Student: What is the target, and where does the antibody meet it?

Tutor: It is a YlxP-like protein from Bacillota. The site consists mainly of beta strands, flanked by a helix and loops. Every structure and outcome here is computed, not measured.

Student: Here is the target sequence: MIVLGMKVSFLIYHSYSLKDKRSVIKSIIKKTQNKFNVSISEVEAYDTINQGVLGIAVVSNNRIVCQQTLDQVIQEIEDNGEVEIHSIEREEL

And here is the starting antibody Fv: VH: QVQLVQSGAEVKKPGASVKVSCKASGYTFAFYSYHWVRQAPGQGLEWMGYIFEKLRKIKYNEKFKGKATMTSDTSASTAYMELSSLRSDDTAVYYCARFSFTTPFMAYWGQGTTVTVSS VL: DIVMTQSPSTLSASVGDRVTITCKASQSILIMLAWYQQKPGKAPKLLISDAKKLQSGVPSRFSGSGSGTEFTLTISSLQPDDFATYFCQQAFARPRTFGQGTKLEIK

Folding the sequences together gives this model.
Amino acid sequence: MIVLGMKVSFLIYHSYSLKDKRSVIKSIIKKTQNKFNVSISEVEAYDTINQGVLGIAVVSNNRIVCQQTLDQVIQEIEDNGEVEIHSIEREEL
Amino acid sequence: QVQLVQSGAEVKKPGASVKVSCKASGYTFAFYSYHWVRQAPGQGLEWMGYIFEKLRKIKYNEKFKGKATMTSDTSASTAYMELSSLRSDDTAVYYCARFSFTTPFMAYWGQGTTVTVSS
Amino acid sequence: DIVMTQSPSTLSASVGDRVTITCKASQSILIMLAWYQQKPGKAPKLLISDAKKLQSGVPSRFSGSGSGTEFTLTISSLQPDDFATYFCQQAFARPRTFGQGTKLEIK
């Protein structure tokens, strides 16, 4: 059993309030859950309007499949026009 | 722990080029953006741009397009910046920097590389 | 480009003084501002992020305030180690831009 975890930290553009941030975060989480079989949640930076931190986890019997899934989630987040990823942390759990 | 170690000082003639290196340690190199900042003698700081290898993304400050070329080598955990067609006003200290995971500002800095352009 | 203007350019003060450095942006940058300290021959050190968030290991005598276009860095009781040049930086828009610096000198 392979479990890979990842945290992704990003800037949020055009966020003027925590309400604006929550809207961006919820959209990313919902879209990611609809496309990928992963666990995803906001895990840090709750009180910061211009930054988001998402934690993602995936399980498979194949490490390459886990890595590819997380790479696709990274791309999904980056393709959101309202955010810019600056840091990624990844580890096997 | 995060460390950024830059290449040594360079003295160049006008028209030459120079390639500054920034070696990272402590974390997976490809998973962070690496920023370049210059400081001319007695002057303030100027953001030059960044490279983020995992995303295959490079962003330049428009002022330095054509002057600076940013590359990286993941196997060496090293970011590079090459300055071409050097002029005397390119004389400066060049820093590499990285954000911390939790703040979008430069928390980790290299020691700086002095580039001197003189005839 | 967003212009960041610091005042004063040079500030003379004594140990124990309360000092304030200001930074003005040419347009609103919300709270997306950092303060750095730089000593001669050294790289800048991040002191404060997001206008008021003190970085780990930075003494509590440093504080930041402001939003929109006007920001302040305050040192409540100046220590010998605090004589340096201070820069603000905005991260609201690319290119990121720095203020011109404020040199804090011993009186």

How do we name the residues?

Tutor: Numbering is sequential along each chain. Antibody residues carry HC for heavy chain or LC for light chain, and unprefixed residues are the target's. Each trial is compared with the parent sequence, the best design so far.

Student: What happens with HC F101→L, HC P104→N and LC L30→H?

Tutor: Predicted binding is about the same. HC L101 keeps K7, S9 and S87 but loses the ring's contacts with V8, V53, I88 and E89. HC N104 and LC H30 add hydrogen bonds to the backbones of N50 and Y16, respectively, so gains may offset losses.

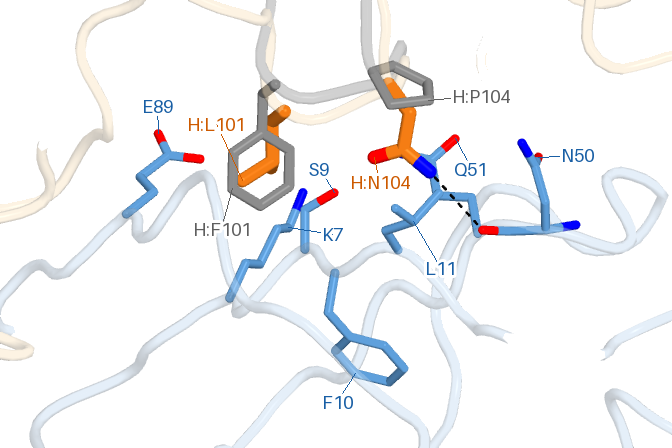
HC F101→L and HC P104→N near K7, S9, L11 and N50, with old side chains gray, new ones orange and target residues blue. The close-ups each come from a single predicted structure, whose polar contacts are dashed; the text goes by what most predictions agree on, which may be fewer bonds.

Student: And HC F31→Y, HC T102→E and LC I29→V?

Tutor: These are predicted to boost binding, and all enter the parent sequence. The HC Y31 hydroxyl adds a hydrogen bond to R90. Q51 loses its bonds to the HC 101 and 102 backbone but gains one with LC D50, while LC 29 stays off the target. No single substitution can take the credit.

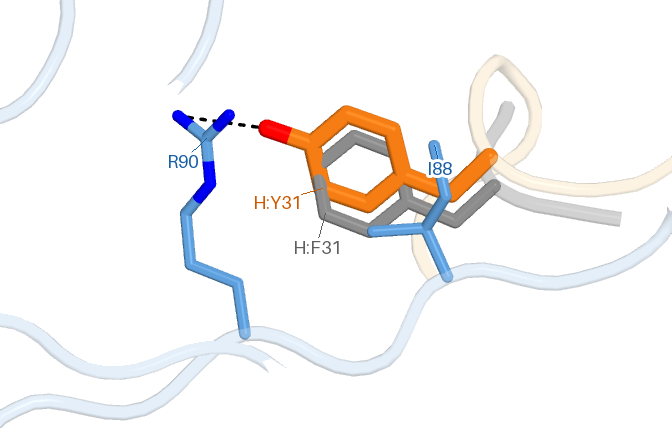
HC F31→Y beside I88 and R90.

Student: What does LC A91→G do?

Tutor: It underperforms in silico. Alanine only grazes L11, and glycine makes no lasting contact. So small a loss explains little, though glycine may also loosen the loop.

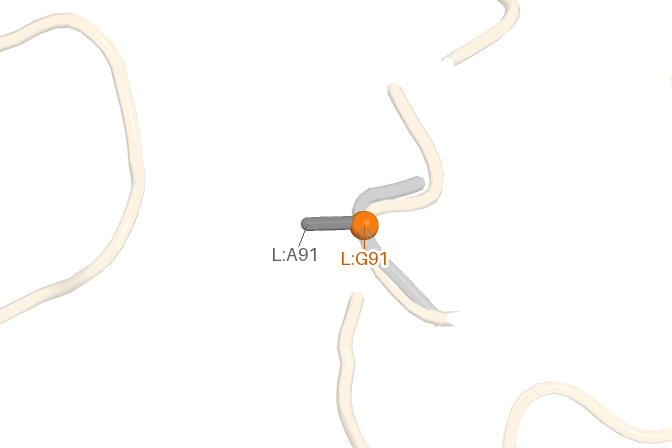
LC A91→G, with no target residue near enough to draw.

Student: How about HC S100→T?

Tutor: Expected affinity hardly moves. Both residues merely brush H86 and S87, so the extra methyl seems to find nothing to grip.

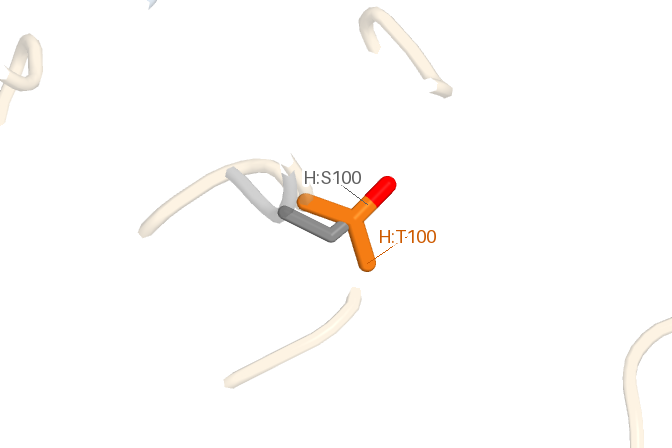
HC S100→T, with no target residue within drawing range.

Student: And HC F99→P?

Tutor: It is expected to enhance affinity and is carried forward. Proline rests against H86 as phenylalanine does, but now the HC S100 backbone bonds to S87 and HC P104 also reaches H86. Proline's restricted backbone may shape this loop to suit the strand, even though HC E102 comes near the similarly charged E89.

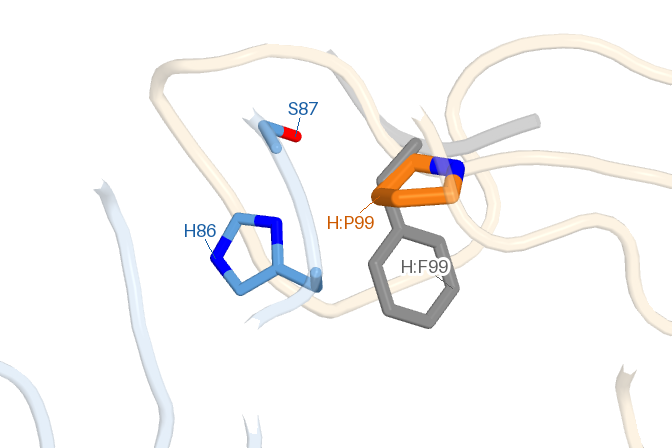
HC F99→P next to H86 and S87.

Student: What comes of HC L55→I?

Tutor: It performs like the parent sequence in silico and is not kept. Isoleucine retains contact with E78 and gives up I85, apparently at little cost.

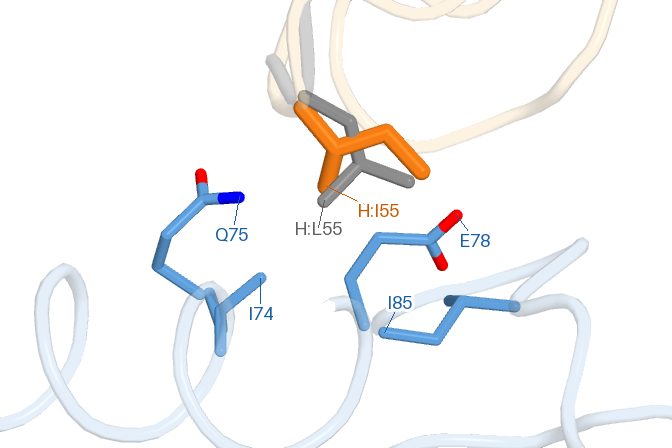
HC L55→I near I74, Q75, E78 and I85.

Student: What about HC Y31→S, HC P104→L and LC R96→W?

Tutor: This trial is predicted to diminish binding greatly. HC S31 keeps the backbone bond with I88 but loses the ring's packing against I88 and R90. LC W96 forfeits a salt bridge with E84. The bulkier HC L104 adds contact with F10, while the links from HC F101 to S9 and HC K54 to D71 disappear. Any of the three substitutions could be responsible.

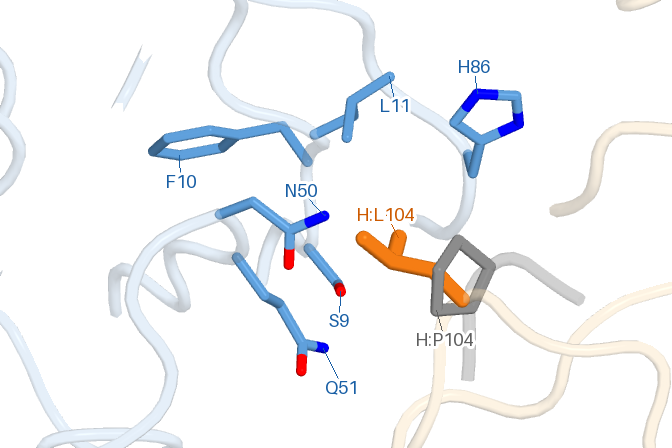
HC P104→L among F10, L11, Q51 and H86.

Student: And HC P99→T, HC F101→Q and HC P104→S?

Tutor: Together they are expected to reduce affinity sharply. HC T99 gains hydrogen bonds to H86 and S87, and HC Q101 gains one to S9. However, the phenylalanine's contacts with K7, V8, V53 and I88 vanish, and HC S104 lets go of Q51. Polar groups must shed water to bond, so they may repay little of the lost packing. Removing both prolines may also slacken the loop.

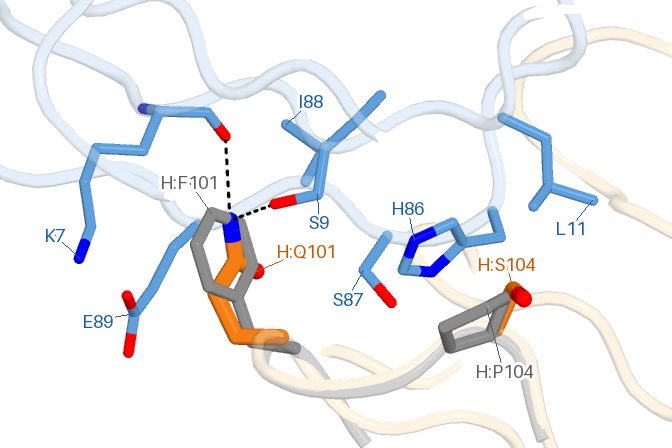
HC F101→Q and HC P104→S near S9, L11, H86, S87 and E89.

Student: What does HC Y31→F do alone?

Tutor: It leaves predicted binding essentially unchanged, so tyrosine stays. In this background both residues lie against I88 and R90 and pair with the I88 backbone, which suggests the hydroxyl is dispensable.

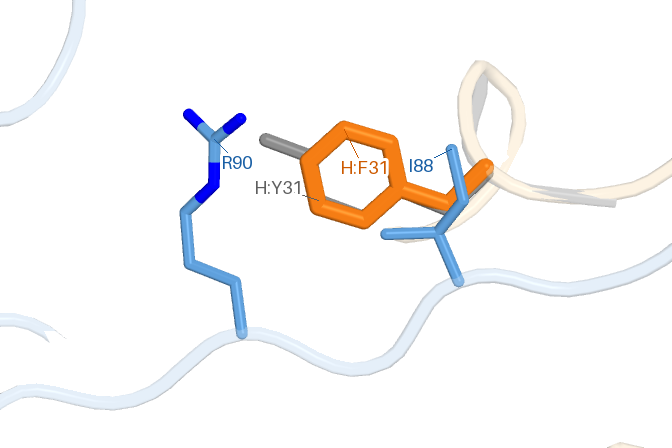
HC Y31→F beside I88 and R90.

Student: How do HC Y50→G, HC F52→L and LC A91→V fare?

Tutor: They underperform badly in silico. Glycine removes the tyrosine's hydrogen bond and packing with E84. HC L52 keeps I85 and reaches E78 but loses H86 and I88. LC V91 sits more firmly against L11, seemingly too little to compensate for the weaker hold on the strand.

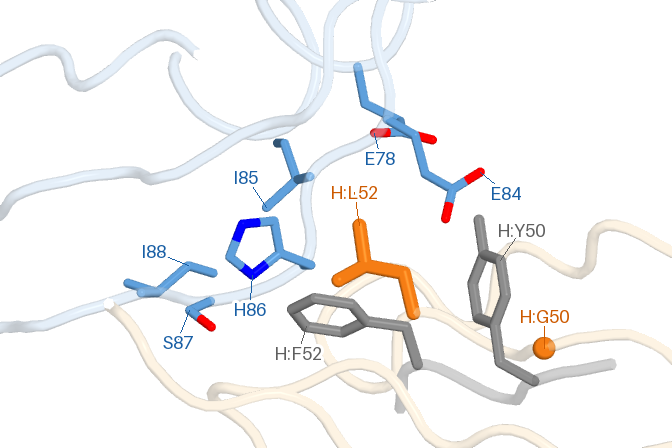
HC F52→L and HC Y50→G near E78, E84, I85, H86 and I88.

Student: And HC Y31→F with HC E53→P and LC I31→L?

Tutor: This combination outperforms the parent sequence in silico and replaces it. The contacts don't explain why: HC 31 keeps the same partners, neither other position steadily touches the target, and HC K57 loses some packing with E78. Since HC Y31→F alone is neutral, the other substitutions probably matter, perhaps through loop shape.

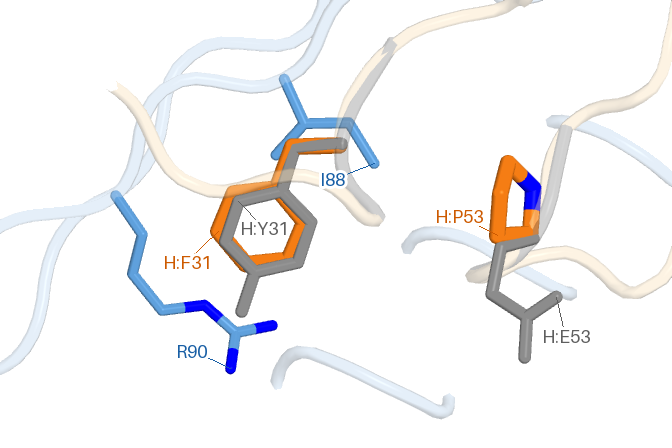
HC Y31→F and HC E53→P, shown with I88 and R90.

Student: What happens with HC F52→N?

Tutor: It is predicted to diminish binding severely. Asparagine bonds to the I85 backbone but abandons the ring's packing across I85, H86 and I88, and HC Y50 loses its bond to E84. A small polar group appears a poor match for this largely nonpolar patch.

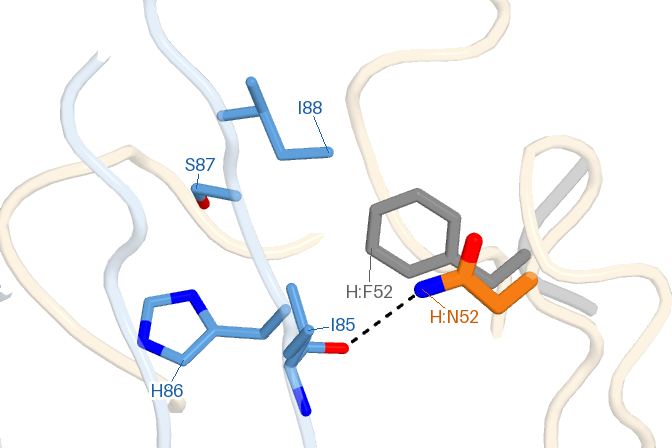
HC F52→N facing I85, H86, S87 and I88.

Student: What about HC L55→R, HC P99→L and LC D50→N?

Tutor: The set is expected to reduce affinity greatly. HC R55 stays against E78 but trades the nonpolar I74 and I85 for Q75. HC L99 still meets H86, yet the HC S100 bond to S87 goes, consistent with proline organizing that loop. LC N50 preserves the bond to Q51. The heavy-chain substitutions look the likelier causes, though neither is isolated.

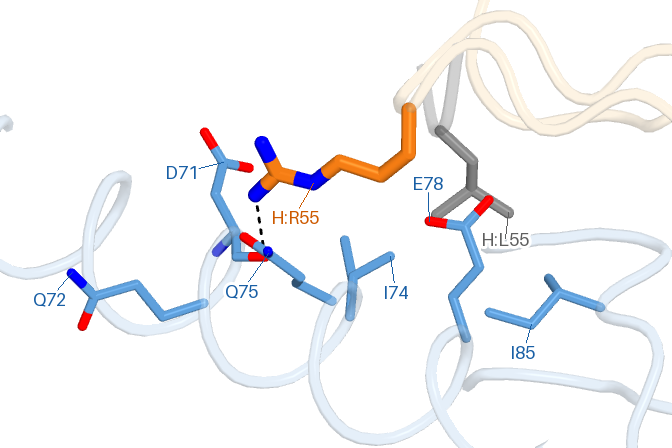
HC L55→R near I74, Q75, E78 and I85.

Student: And HC F31→Y, HC K54→F and LC L31→T?

Tutor: In silico it is roughly a tie, so the parent sequence stands. HC F54 exchanges lysine's salt bridge with D71, and its unfavorable closeness to R90, for packing against D71, I74 and I88, perhaps an even trade. HC Y31 bonds to R90, and LC 31 remains out of steady contact.

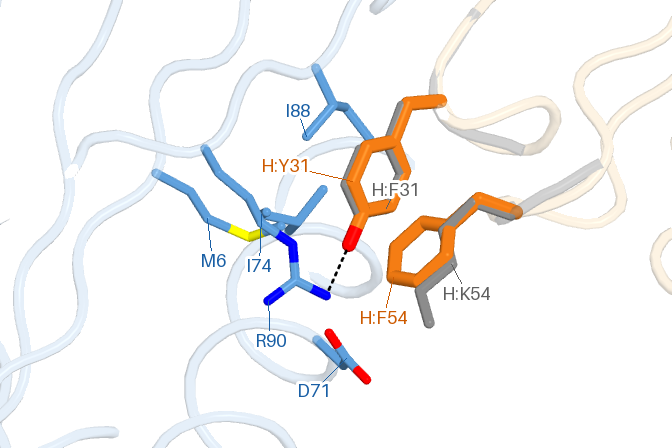
HC F31→Y and HC K54→F near D71, I74, I88 and R90.

Student: What does HC F52→L do alone?

Tutor: It underperforms by a wide margin in silico. Leucine holds I85 but not H86 or I88, and the HC Y50 bond to E84 is lost. As both leucine and asparagine fall short, this spot seems to need the breadth of a ring as well as nonpolar character.

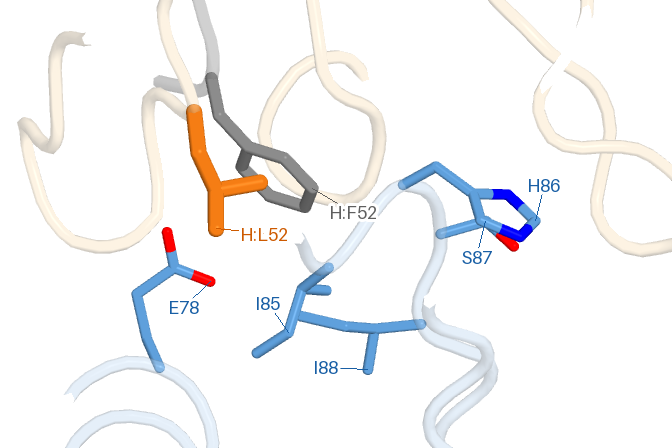
HC F52→L facing I85, H86 and I88.

Student: Which design is best overall?

Tutor: The one carrying HC E53→P, HC F99→P, HC T102→E, LC I29→V and LC I31→L, which far outperforms the start in silico. Its sequence is: VH: QVQLVQSGAEVKKPGASVKVSCKASGYTFAFYSYHWVRQAPGQGLEWMGYIFPKLRKIKYNEKFKGKATMTSDTSASTAYMELSSLRSDDTAVYYCARPSFETPFMAYWGQGTTVTVSS VL: DIVMTQSPSTLSASVGDRVTITCKASQSVLLMLAWYQQKPGKAPKLLISDAKKLQSGVPSRFSGSGSGTEFTLTISSLQPDDFATYFCQQAFARPRTFGQGTKLEIK

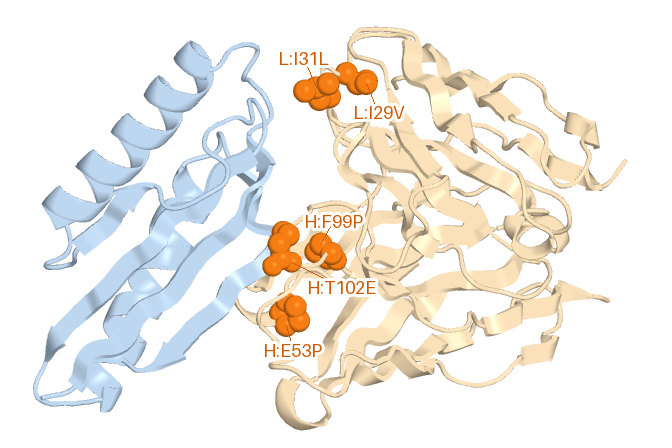
The final complex, with the target pale blue, the binder pale orange and side chains that differ from the start as orange spheres.

Student: So what does this target want from a binder?

Tutor: The predictions favor a close fit along the strand from E84 to R90, with backbone bonds from HC 31, HC S33 and HC S100, and aromatic rings covering it. The case is clearest for HC F52. Either phenylalanine or tyrosine serves at HC 31. HC F101 spans neighboring strands, although leucine is tolerated there in one combination. Proline is preferred at HC 99, probably for loop shape, and alanine over glycine at LC 91.

Around that core, the best model pairs E84 with HC Y50 and LC R94, E78 with HC K57, and Q51 with LC D50. HC 55 accepts leucine or isoleucine, and HC 100 serine or threonine. The predictions argue against shrinking HC F52 and, less directly, against stripping E84 of partners or trading broad nonpolar packing for hydrogen bonds from smaller side chains.